Biochemist: The target is a transposase from Bacillales: MMKIVTFKKRSIPVYYPVDQSMSVERFNDKLRELEMNFDFRKKWKRIKSVEMVRDVAILQYNDGTKLYLEVS

The starting nanobody, numbered sequentially along its chain, is: EVQLVESGGGLVQPGGSLRLSCAASGFTFDDYVMSWVRQAPGKGLEWVAVIFQDPDITDYVDSVKGRFTISRDNAKKSLYLQMNSLRAEDTAVYYCARIPEFGVVDLETGSDVRGQGTLVTVSS

Predicted complex (target, then binder):
Amino acid sequence: MMKIVTFKKRSIPVYYPVDQSMSVERFNDKLRELEMNFDFRKKWKRIKSVEMVRDVAILQYNDGTKLYLEVS
Amino acid sequence: EVQLVESGGGLVQPGGSLRLSCAASGFTFDDYVMSWVRQAPGKGLEWVAVIFQDPDITDYVDSVKGRFTISRDNAKKSLYLQMNSLRAEDTAVYYCARIPEFGVVDLETGSDVRGQGTLVTVSS
């Protein structure tokens, strides 16, 4: 089932691995914390997808580099 | 007032074509991901197609790939669905839907605004 995430007028796909769960609300709360974080906002422009695994969002760039964002 | 108004539905034979339109008003259309969802008689909502703020980025449910094309005209604040090679199972009320500008959304259920819908009936 396709999900997307939108932040700062940019949208990308979100993937849930089988046998995993993360509260959509917790991830959204983390994004609200990061709205004024310029370093994160610059990185966001280059993120192509998100995989949500329990307490960690794995944000993946096109070049295979990953940013790990702990959500709690 | 935020509004989405669908049009273009009707009765068509299998193999036929229809073009659905959606007129948007009351918000900055360009900033939003837009989608089409449909509801067949007695069934739940099904996501059909999505188009991102970059209009070149689109996706479709497998059952309509190659037959349906989503597009948008940001100058006219309009969303379109070209439906070709229609089949009986495409019979549904089709809704234009706006995706929220923040957060994670399931494309089938997560729209914040939908129009009244337009009925497409595919029957001999």

Structural biologist: All structures and outcomes here come from computed predictions, not from measurements.

Biochemist: The first trial is E108R. Binder Glu108, in CDR3, rests against target Met1. How does reversing its charge fare?

Structural biologist: The swap is predicted to be advantageous, giving our working design. Arg108 lies against target Met2, while binder Phe52 gains contact with target Ile4. Better packing may outweigh the like charge of nearby target Lys3.

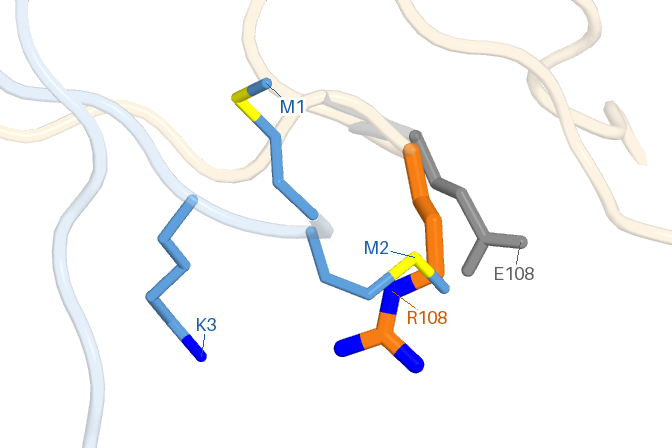
E108R beside target Met1, Met2 and Lys3, with the old side chain gray, the new one orange and target residues blue. Dashes in these pictures mark polar contacts in a single prediction; only those that persist from model to model count as bonds in the text.

Biochemist: What about F102I+D106E? Binder Phe102 touches target Phe7, Asn28, Leu31, Arg32 and Glu35, and Asp106 forms a salt bridge with target Lys3.

Structural biologist: The pair is predicted to be tolerated but brings no gain, so the working design stays. Ile102 makes a backbone hydrogen bond to target Thr6, and Glu106 loses the bridge. Apparently neither the aromatic packing nor that bridge is essential.

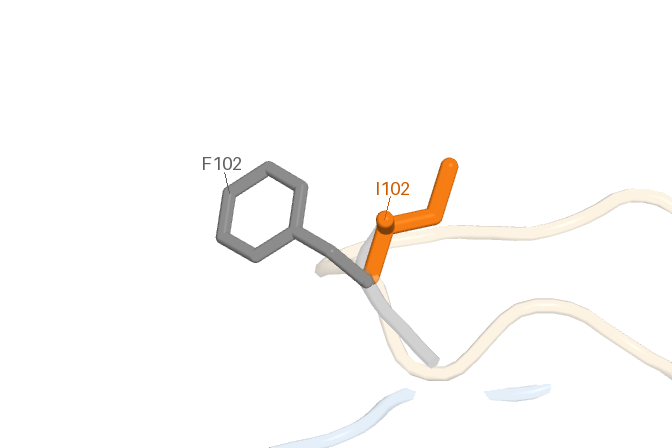
F102I, with the old binder laid onto the new pose and no target residue close enough to draw.

Biochemist: And L107P? Binder Leu107 contacts target Met1, Met2 and Ile4, and shares a backbone hydrogen bond with Met2.

Structural biologist: It is far inferior by the score and is dropped. Pro107 keeps only the Ile4 contact. Proline lacks an amide hydrogen and restricts the backbone, which probably matters in this pose, where the main chain bonds to Met2.

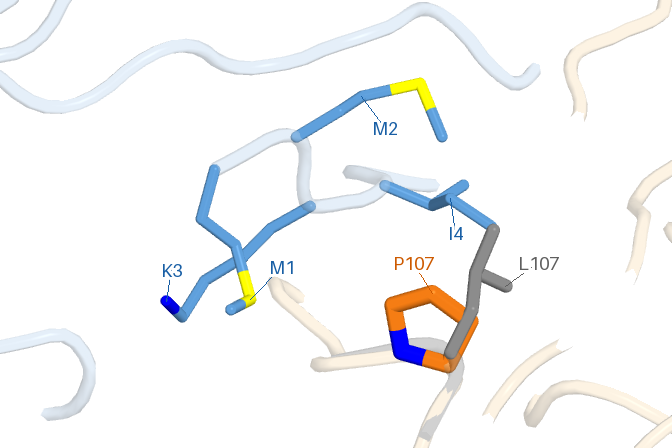
L107P beside target Met1, Met2, Lys3 and Ile4.

Biochemist: Next is F102N+V105Q+D106L. Alongside the binder's Phe102 ring and Asp106 bridge, this changes Val105, whose backbone pairs with target Ile4.

Structural biologist: The combination is predicted to be damaging and is set aside. Asn102 only grazes target Thr6, Gln105 keeps the backbone bond, and Leu106 touches target Lys3 without a charge to pair with it. No single swap can be blamed.

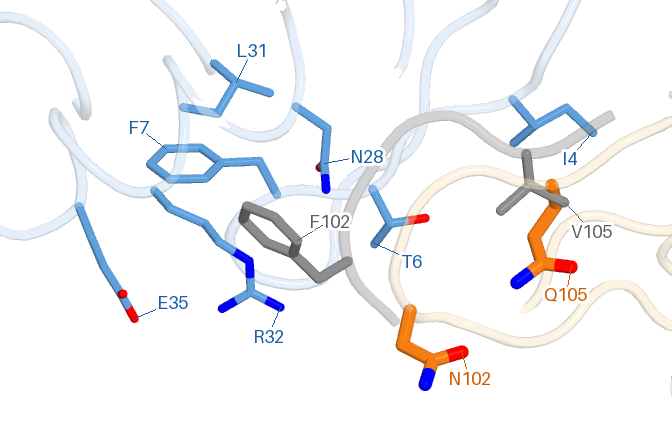
F102N+V105Q with target Ile4, Thr6, Phe7, Asn28 and Arg32.

Biochemist: How about Q53R+G103S+V105M? Binder Gln53, in CDR2, hydrogen-bonds to target Ser11 and the Lys9 backbone. Gly103 and Val105 pair with the target's main chain at Thr6 and Ile4.

Structural biologist: By the score this is far inferior, and it is discarded. The prediction cannot place the nanobody reliably, so there are no contacts to explain the loss.

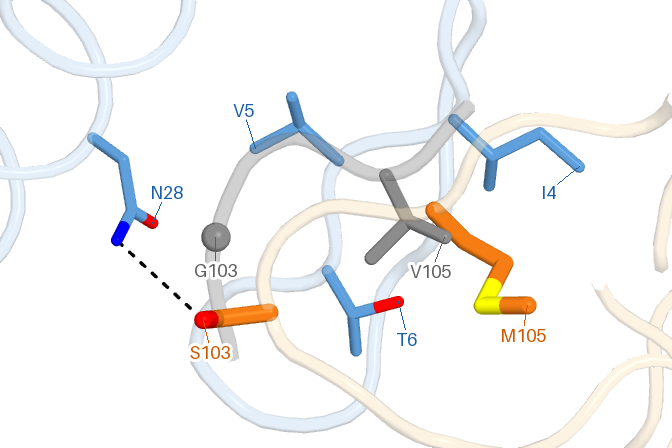
G103S+V105M with target Ile4, Val5, Thr6 and Asn28.

Biochemist: V104T changes a binder valine that nestles against target Val5, Val24 and Phe27 and makes a backbone hydrogen bond to Asn28. What happens?

Structural biologist: It is predicted to be damaging, so valine stays. Thr104 hydrogen-bonds to target Asn28 and touches Lys3 and Val5, but leaves Val24 and Phe27. Threonine has nearly valine's shape, so its hydroxyl probably suits this greasy patch less than a methyl does.

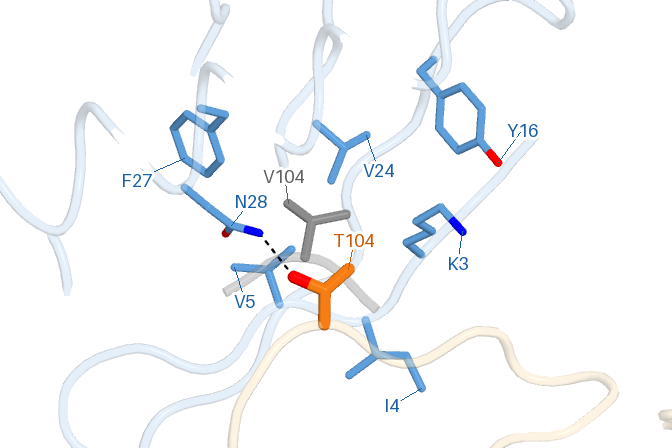
V104T among target Lys3, Val5, Val24, Phe27 and Asn28.

Biochemist: And V105N next door, where the binder's backbone bonds to target Ile4?

Structural biologist: That swap is predicted to be tolerated, leaving the working design unchanged. Asn105 makes the same bond. A position that works through its main chain plausibly cares less about its side chain.

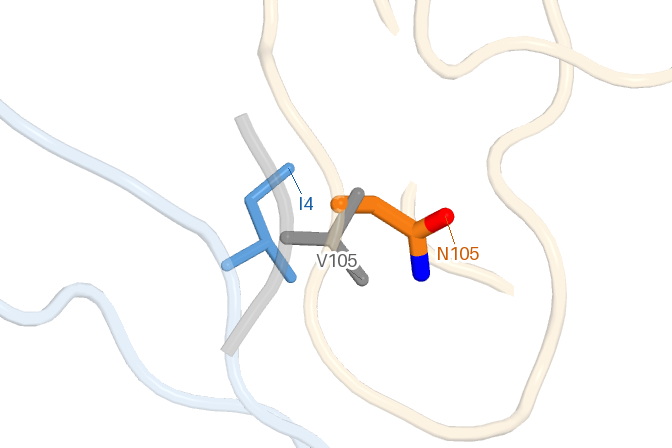
V105N opposite target Ile4.

Biochemist: What of E101Q+F102G? Binder Glu101 brushes target Thr6, while Phe102 covers target Phe7 and residues around Arg32.

Structural biologist: This pair is superior by the score and is carried forward. Gln101 has no stable contact, and Gly102 just reaches Thr6. Elsewhere, binder Asp31 loses its salt bridge to target Lys9, while binder Asp54 gains bridges to target Arg10 and Lys48. The nanobody may settle in a way that favors CDR2, though neither swap can be credited alone.

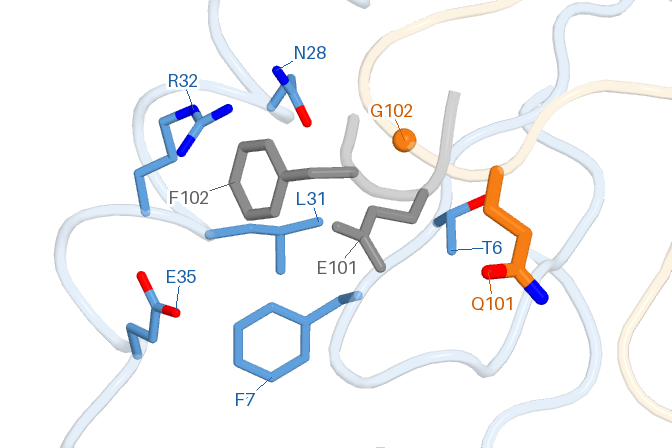
E101Q+F102G with target Thr6, Phe7, Asn28, Leu31, Arg32 and Glu35.

Biochemist: G102L then puts a side chain on that binder glycine near target Thr6. Does it matter?

Structural biologist: The two are level by the score, and glycine stays. The backbones of binder Leu102 and Gly103 bond to Thr6, while Val104 loses contact with target Val5. The leucine side chain itself seems to add little.

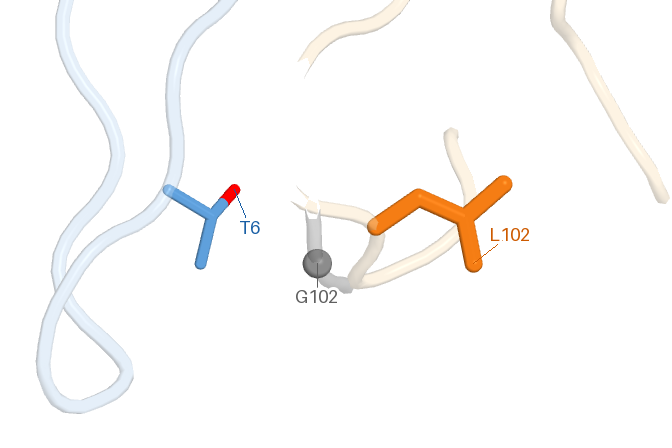
G102L beside target Thr6.

Biochemist: Now D54Q+I57E+R108K. Binder Asp54 bridges target Arg10 and Lys48, Ile57 leans on target Pro13 and Lys48, and Arg108 now only skims target Met1.

Structural biologist: Together they are predicted to be severely damaging, and none is kept. Glu57 forms a salt bridge with Arg10, but Gln54 and Lys108 find no lasting partner. The new bridge probably cannot replace the lost bridges and packing, though the swaps are not separated here.

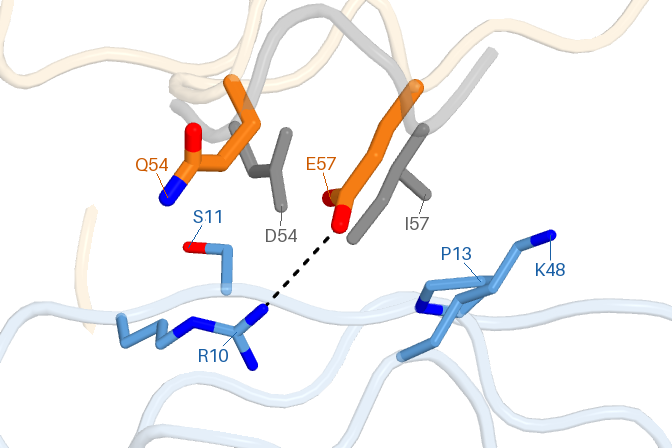
D54Q+I57E with target Arg10, Ser11, Pro13 and Lys48.

Biochemist: What does I57N do alone, at that contact with target Pro13 and Lys48?

Structural biologist: It is inferior by the score, so isoleucine remains. Asn57 hydrogen-bonds to the Lys48 backbone, but the packing goes, as does binder Asp54's bridge to target Arg10. A proline ring and a lysine's hydrocarbon stem likely prefer a nonpolar neighbor.

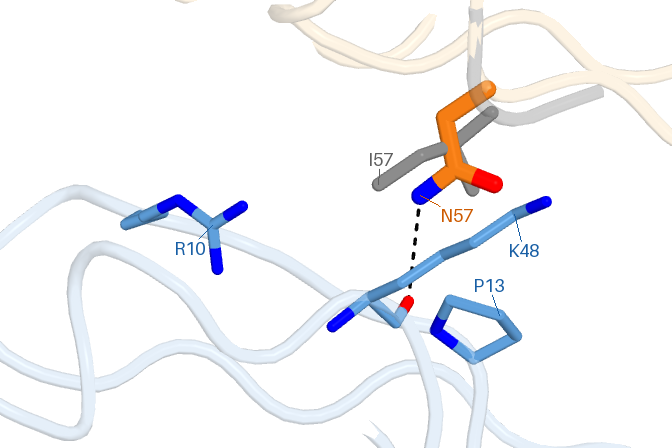
I57N near target Arg10, Pro13 and Lys48.

Biochemist: Binder Gln53 now sits against target Ser11, hydrogen-bonding to its side chain and backbone. How does Q53E fare?

Structural biologist: It is predicted to be tolerated, without displacing the working design. Glu53 retains a hydrogen bond to Ser11. Glutamate has glutamine's reach and can still accept from a hydroxyl, which may be enough.

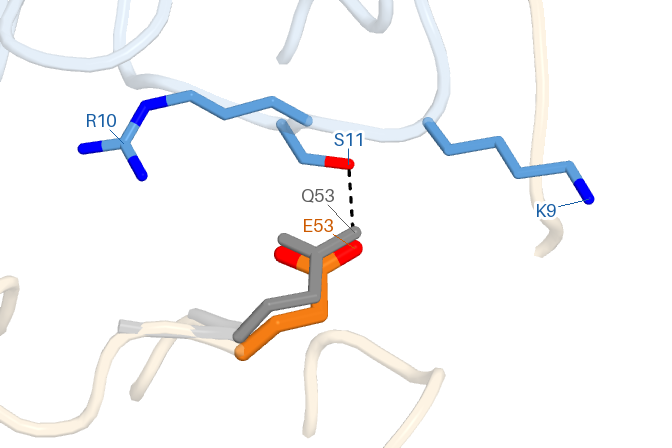
Q53E beside target Lys9, Arg10 and Ser11.

Biochemist: And Q53L, at the same contact with target Ser11?

Structural biologist: Leucine is predicted to be strongly damaging, so glutamine stays. Leu53 merely brushes target Lys9, and binder Asp54 loses target Arg10. Compared with glutamate, this suggests the position needs a polar tip that can bond to Ser11.

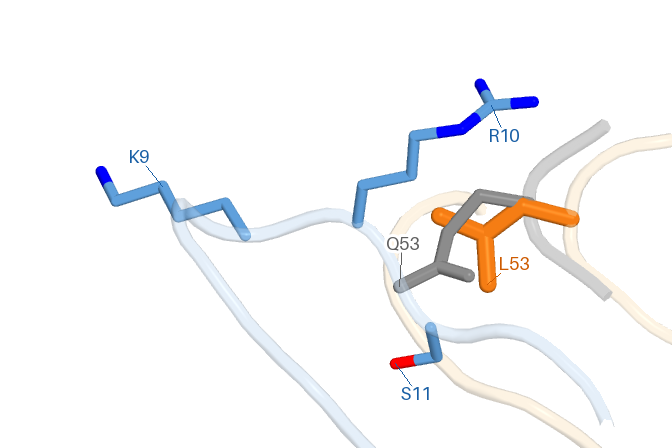
Q53L beside target Lys9, Arg10 and Ser11.

Biochemist: Consider V104N+V105I. Binder Val104 now contacts target Lys3, Val5, Val24, Glu25 and Asn28, and Val105 still pairs with target Ile4.

Structural biologist: This trial is inferior by the score and is not kept. Asn104 hydrogen-bonds to Asn28 but gives up the packing, while Ile105 preserves the backbone bond. Given the threonine result, polarity at 104 is the likelier cause.

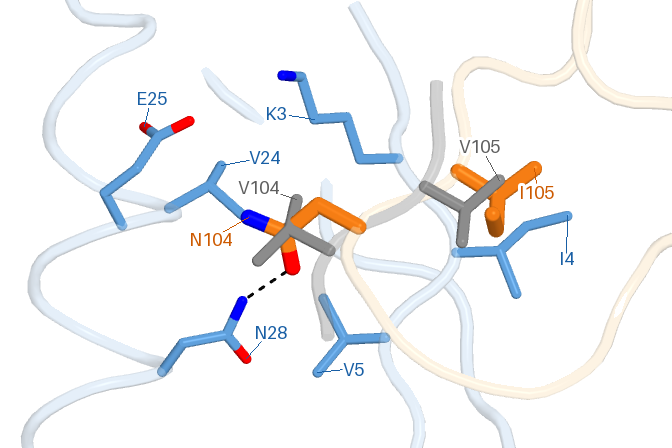
V104N+V105I among target Lys3, Ile4, Val5, Val24, Glu25 and Asn28.

Biochemist: What about G103R+V105I+L107P? Binder Gly103 lies loosely by target Ile4, Val5, Thr6 and Asn28. Val105 bonds to Ile4, and Leu107 touches target Met2 and Ile4.

Structural biologist: The set is predicted to be advantageous and becomes the working design. Arg103 pairs with the Thr6 backbone and lies against target Arg32 despite their like charges. Binder Gly102 also bonds to Thr6, and Ile105 and Pro107 keep their predecessors' contacts, though Val104 loses target Val5 and Val24. Firmer backbone pairing may explain the gain, but no swap is isolated. Proline may cost less here because Leu107 already lacks its earlier hydrogen bond to Met2.

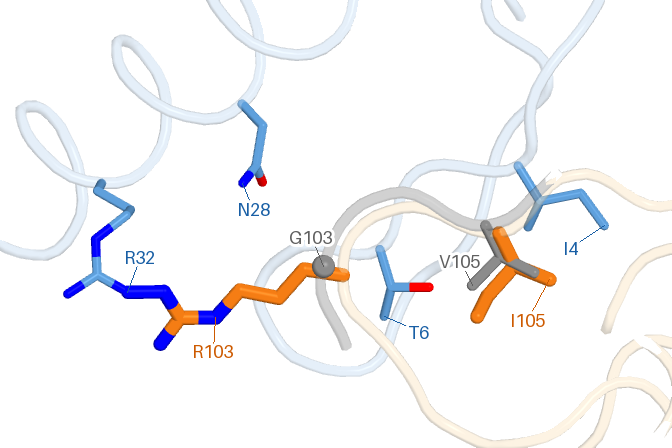
G103R+V105I with target Ile4, Thr6, Asn28 and Arg32.

Biochemist: And G102L+V104I? Binder Gly102 has that backbone bond to target Thr6, and Val104 fits against target Lys3, Glu25 and Asn28.

Structural biologist: The pair is predicted to be damaging and is dropped. Leu102 keeps the bond, and Ile104 adds target Val24 to valine's partners, so the contacts do not explain the loss. Leucine's earlier tolerance casts suspicion on the larger residue at 104, although the surrounding loop now differs.

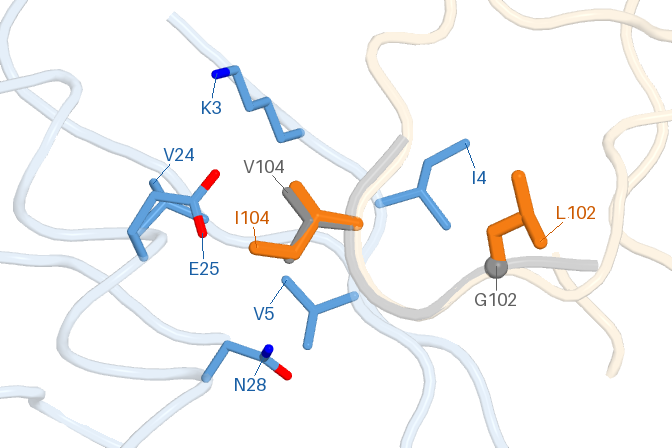
G102L+V104I with target Lys3, Val24, Glu25 and Asn28.

Biochemist: Which design ranks highest overall?

Structural biologist: The one carrying E101Q+F102G+G103R+V105I+L107P+E108R. It is far superior to the start by the score, and its interface is confidently predicted. Its sequence is: EVQLVESGGGLVQPGGSLRLSCAASGFTFDDYVMSWVRQAPGKGLEWVAVIFQDPDITDYVDSVKGRFTISRDNAKKSLYLQMNSLRAEDTAVYYCARIPQGRVIDPRTGSDVRGQGTLVTVSS

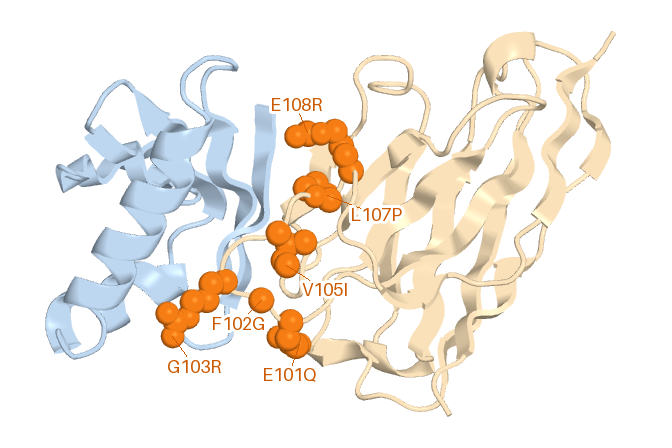
The whole final complex, with the target pale blue, the binder pale orange and side chains that differ from the start as orange spheres.

Biochemist: So what does this target want from a binder?

Structural biologist: The predictions favor a CDR3 whose backbone, at 102, 103 and 105, bonds to the target strand bearing Ile4 and Thr6. Position 102 needs no aromatic ring, 105 accepts valine, asparagine or isoleucine, and arginine fits at 103 in the best combination. Position 104 favors compact, nonpolar valine.

In CDR2, they favor glutamine or glutamate at 53 for target Ser11, a nonpolar side chain at 57 for target Pro13, and probably aspartate at 54 for target Arg10 and Lys48. Binder Val33, Phe52 and Ile99 also cover target Ile4 in the model, though no trial varies them.

They argue against polar residues at 57 or 104, leucine at 53, and proline at 107 while that position's backbone still hydrogen-bonds to target Met2.